# Substitutions in a minibinder against a protein tyrosine phosphatase

The target is a protein tyrosine phosphatase, or one domain of it, from the FCB group of bacteria. Its site combines a largely nonpolar patch of strands with a C-terminal helix and nearby loops, bordered by charged residues.

Target sequence: MRLLFICSQNKWRSLTAERLFDDHAHYEVRSAGTEPGARVRVTAGHLGWAEIILVMERRHADRLREKFAEELRGKTVVVLRIPDKYPFGDPALIALLRTKLAAHLPLL

Starting 79-residue binder: QSPYEGLSPEDYEDLKLLALAIMRVALRRLFDAIQKGDKKAFDRTMEFIKALYKNAAPDIQKEMEKMFGEFLKKVKAAQ

All structures and binding changes described here are computed, not measured.

The binder's first helix crosses target M1, I52, V78 and H104, while its second meets target H26, Y27 and P106. Each mutant is built from and compared with the reference, the best design so far.

## 1. D11E and I22V

In the first helix, binder D11 forms salt bridges with target R81 and K100, and binder I22 touches target M1, I52 and L105. Should the binder carry D11E and I22V, its affinity is predicted to rise, and this mutant becomes the reference.

Binder E11 touches target R81 without either salt bridge, binder V22 loses target L105, and binder N55 gains target A103. These contacts do not readily explain the gain, and neither substitution can be credited alone.

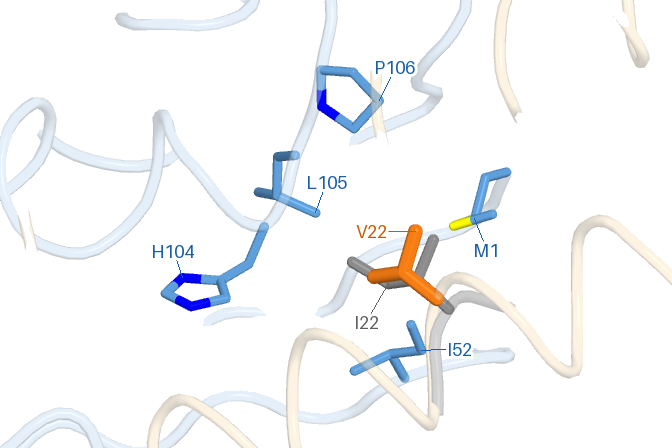
Binder I22V near target M1, I52 and L105, with the old side chain gray, the new one orange and target residues blue. These views use one predicted model apiece and draw its polar contacts as dashes; only those that persist from model to model count as bonds in the text.

## 2. L18K

Binder L18, in the first helix, rests against target L54, V78 and H104. The prediction for L18K is affinity-neutral, so the reference stays.

The lysine touches target T76, V78 and H104, although binder Y4 and D14 lose their partners. Its long hydrocarbon stem may partly stand in for leucine.

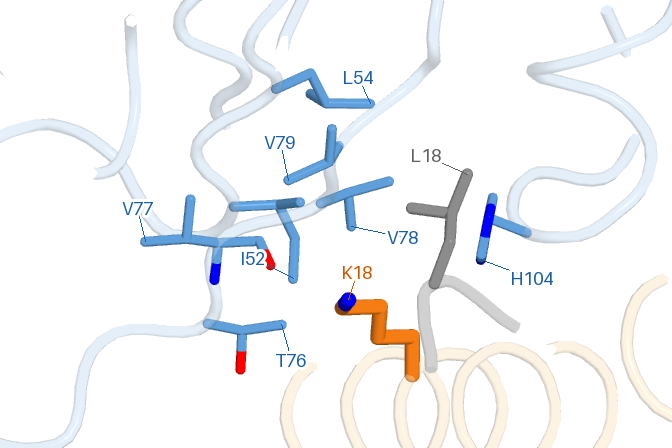
Binder L18K near target L54, T76, V78 and H104.

## 3. L15F

Binder L15, a turn earlier, lies against target K100 and H104, with a backbone hydrogen bond to the latter. The computed binding call for L15F is no change, and it is not retained.

Phenylalanine keeps both neighbours without the hydrogen bond, suggesting room for a ring but no benefit from it.

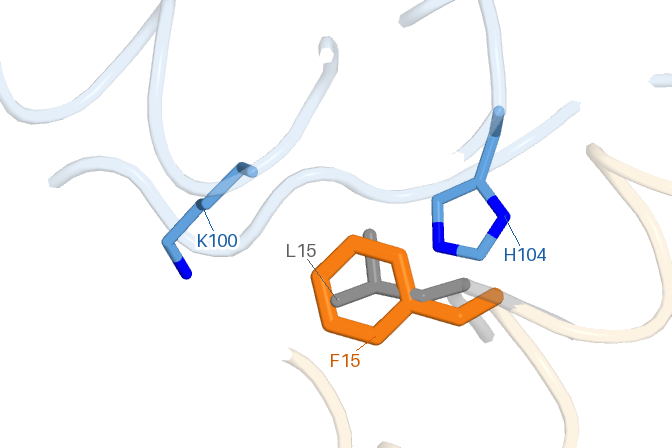
Binder L15F beside target K100 and H104.

## 4. Y4F and L52R

Binder Y4, in the N-terminal loop, hydrogen-bonds to target H104, and binder L52, in the second helix, touches target H104 and P106. With Y4F and L52R, affinity is expected to fall, so both are dropped.

Phenylalanine lacks the hydroxyl needed for the hydrogen bond. Arginine bonds to the backbone of target H104 but leaves target P106. Either loss could contribute.

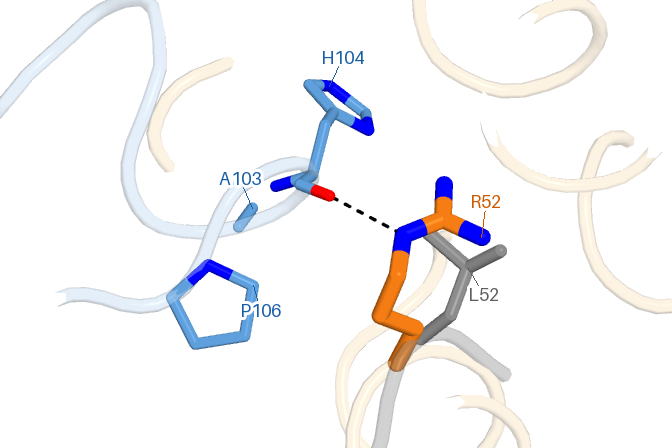
Binder L52R near target A103, H104 and P106.

## 5. L18S

Serine replaces the binder leucine that contacts target L54, V78 and H104. L18S is modelled as affinity-neutral and is not kept.

Serine loses target L54 but hydrogen-bonds to target H104, which parts from binder Y4. The new bond may offset these losses.

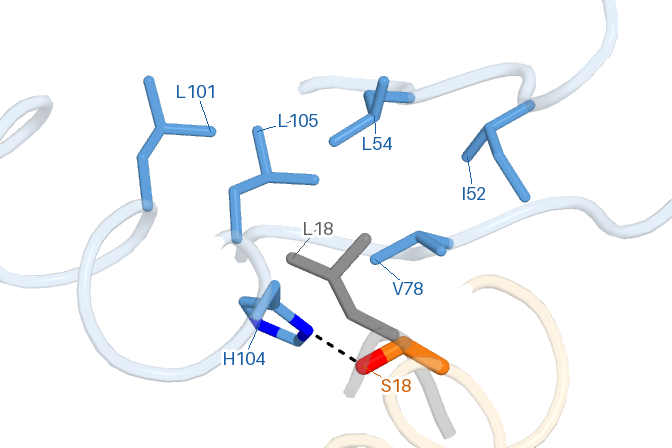
Binder L18S near target L54, V78 and H104.

## 6. D14I and V25I

In the first helix, binder D14 pairs with target R81, and binder V25 sits against target M1, E51 and I52. The predicted call for D14I with V25I is a loss, leaving the reference unchanged.

Binder I14 gives up the salt bridge and only grazes target V78 and V79, while binder I25 keeps valine's neighbours. Lost charge pairing, added bulk or both may be responsible.

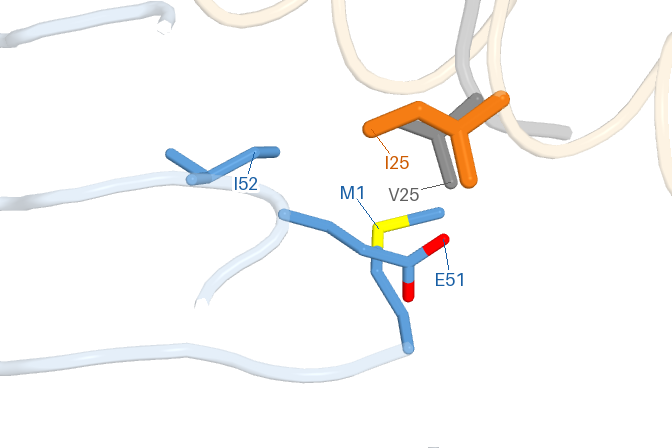
Binder V25I beside target M1, E51 and I52.

## 7. R29N and R44K

Binder R29, in the first helix, touches target M1 and pairs with target E51, but lies near the like-charged target R2. Binder R44, in the second, touches target H26 and hydrogen-bonds to the backbone of target A25. Should the binder carry R29N and R44K, its computed affinity holds steady, and neither is adopted.

Lysine preserves the contacts at position 44, while asparagine makes no lasting contact. Relief of repulsion may balance the lost salt bridge.

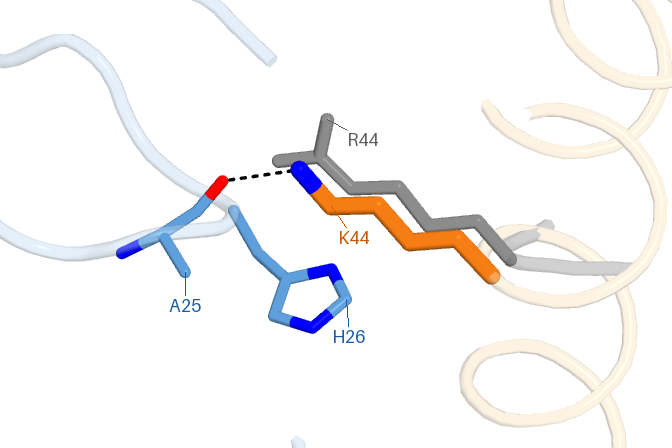
Binder R44K beside target A25 and H26.

## 8. F48Y

Binder F48, in the second helix, nestles among target M1, H26, Y27 and P106. The prediction for F48Y is strongly affinity-enhancing, and this mutant becomes the reference.

Tyrosine keeps those neighbours, reaches target L107 and hydrogen-bonds to target Y27. Its hydroxyl probably anchors a ring that already fits. Distant salt bridges from binder E10 to target R58 and R81 also appear and may contribute.

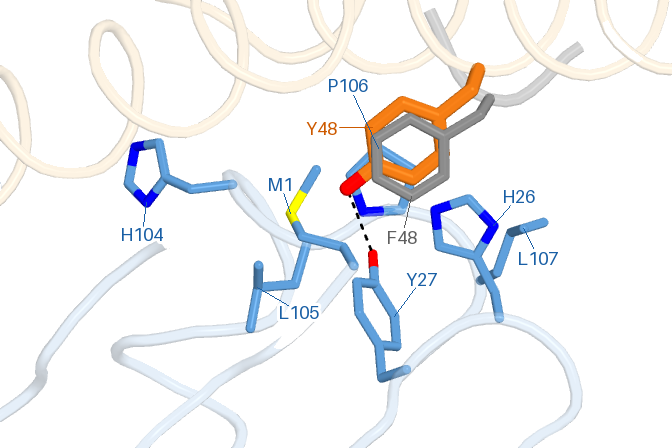
Binder F48Y among target M1, H26, Y27, P106 and L107.

## 9. V25I

V25I, now alone, enlarges the binder valine facing target M1, E51 and I52. The computed binding call is a large loss, so valine stays.

Isoleucine touches the same residues, but target I52 loses binder V22 and gains binder L18. The extra carbon may shift how the helix sits, though the contacts hardly explain so large an effect.

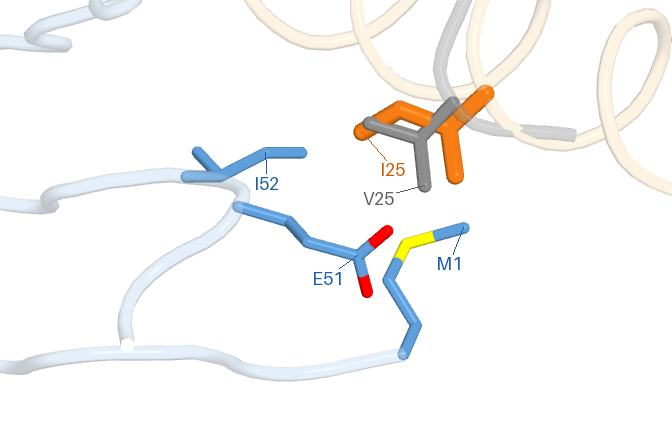
Binder V25I near target M1, E51 and I52.

## 10. R29N and Y48F

Binder R29 pairs with target E51, and binder Y48 hydrogen-bonds to target Y27. With R29N and Y48F, affinity is predicted to fall sharply, and both are discarded.

Asparagine again disengages, while phenylalanine loses the hydrogen bond and target L107. Y48F is the likelier cause, since it reverses the gain isolated in mutant 8.

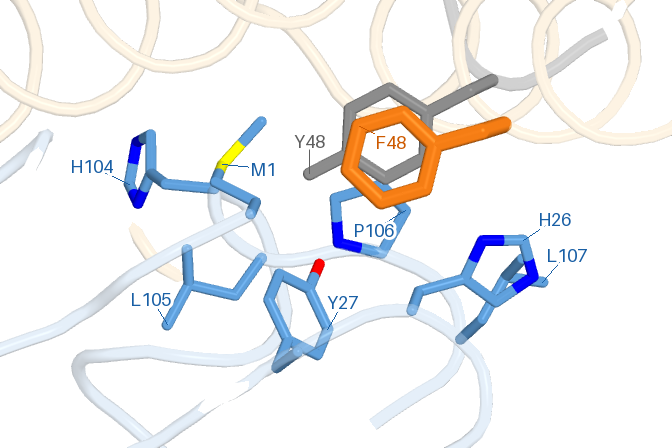
Binder Y48F among target M1, H26, Y27, P106 and L107.

## 11. D14E

D14E lengthens the acidic binder side chain paired with target R81. It is modelled as affinity-reducing and is not retained.

Glutamate pairs with target R58 instead and bonds to the backbone of target V79. Elsewhere, binder R24, V25 and Y48 lose target T76, I52 and L107, respectively. Reach therefore seems to matter even when charge is preserved.

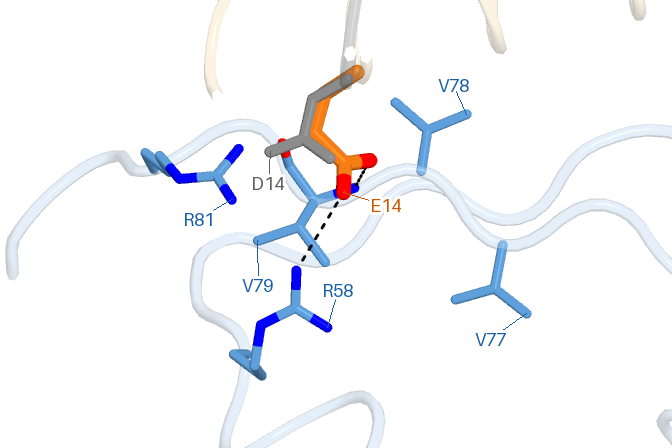
Binder D14E near target R58, V79 and R81.

## 12. Y48W

Tryptophan replaces the binder tyrosine lodged among target M1, H26, Y27, P106 and L107. The predicted call for Y48W is a large loss, so tyrosine stays.

Tryptophan still hydrogen-bonds to target Y27 but loses target H26 and L107. A hydrogen bond apparently does not suffice without a ring of suitable shape.

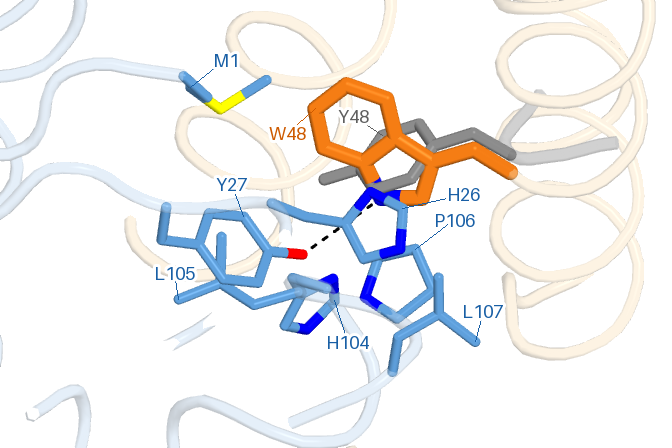
Binder Y48W among target M1, H26, Y27, P106 and L107.

## 13. N55E

Binder N55, at the end of the second helix, touches target A103. Should the binder carry N55E, its affinity is expected to fall, and the reference stands.

Glutamate keeps that contact, but binder E10 loses its salt bridges to target R58 and R81. Negative charge may be unfavourable near the carbonyl-rich end of the target helix.

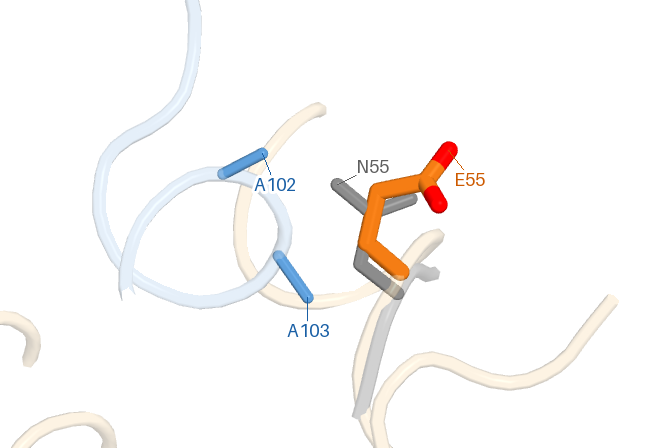
Binder N55E beside target A102 and A103.

## 14. L15I

In the current reference, binder L15 only brushes target K100 and H104. The prediction for L15I is affinity-neutral, and leucine remains.

Isoleucine settles against target H104, and binder N55 bonds to the backbone of target A103. As with phenylalanine, the exact nonpolar shape seems to matter little here.

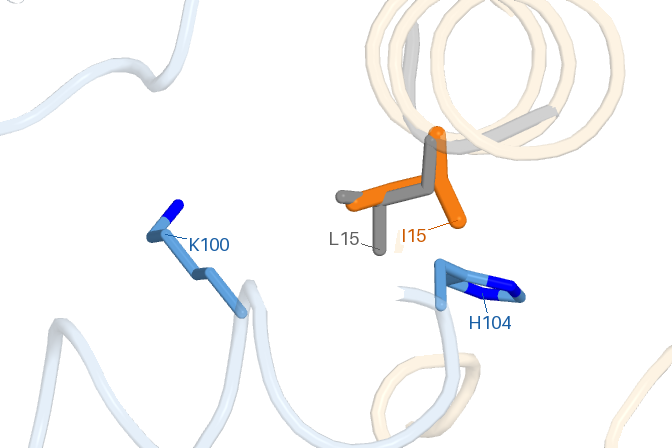
Binder L15I beside target K100 and H104.

## 15. D14S and Y48F

Binder D14 forms a salt bridge with target R81, and binder Y48 a hydrogen bond with target Y27. The computed binding call for D14S with Y48F is a large loss, and neither is kept.

Serine trades the salt bridge for a bond to the backbone of target V79. Phenylalanine loses its hydrogen bond along with target H26 and L107. The reversion could account for the decline, leaving serine's share unknown.

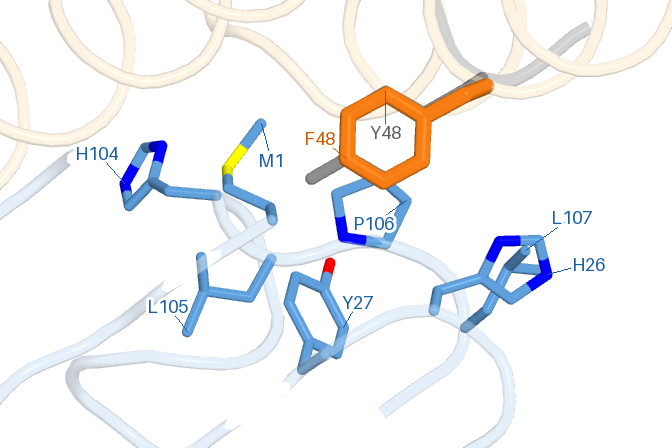
Binder Y48F near target M1, H26, Y27, P106 and L107.

## 16. A56Q

Binder A56, in the loop after the second helix, has no persistent contact with the target. A56Q is modelled as affinity-enhancing, and this mutant becomes the reference.

Binder Q56 and N55 both hydrogen-bond to the backbone of target A103. Target H104 gains a backbone hydrogen bond with binder L15 but loses binder A19. The longer, neutral amide probably secures the end of the target helix, which alanine cannot reach.

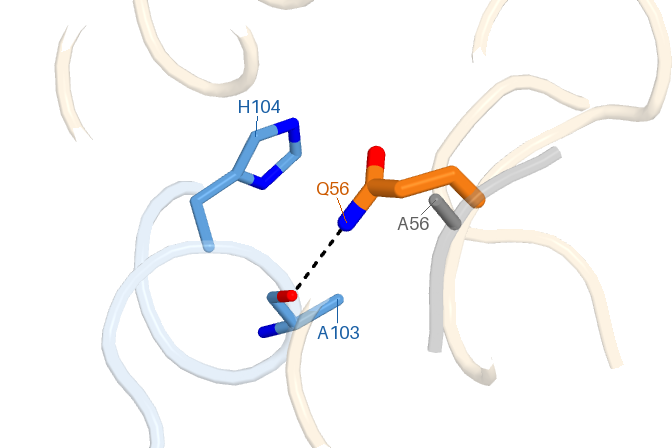
Binder A56Q beside target A103 and H104.

## The final design and what the target favors

The best design is mutant 16, which carries D11E, I22V, F48Y and A56Q. It is predicted to bind far better than the starting binder, and its interface is modelled with confidence.

Final sequence: QSPYEGLSPEEYEDLKLLALAVMRVALRRLFDAIQKGDKKAFDRTMEYIKALYKNQAPDIQKEMEKMFGEFLKKVKAAQ

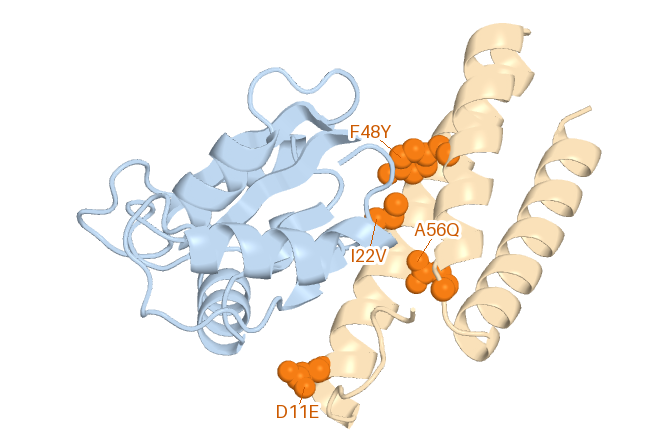
The final complex, with the target pale blue, the binder pale orange and side chains that differ from the start as orange spheres.

The predictions most clearly favor tyrosine at binder position 48, lying against target M1 and P106 and hydrogen-bonding to target Y27. Phenylalanine and tryptophan both fare far worse. Neutral amides at binder positions 55 and 56 suit the backbone of target A103, whereas glutamate at 55 is disfavored.

Along the binder's first helix, the predictions favor aspartate at 14, facing target R58 and R81, over the longer glutamate. Compact valines at 22 and 25 cover target M1 and I52. Isoleucine is best avoided at 25, while valine at 22 is supported only together with glutamate at 11. Binder Y4 and L52, both beside target H104, are worth preserving, although they are tested only jointly. Binder positions 15, 18, 29 and 44 tolerate some replacements, but with no predicted gain.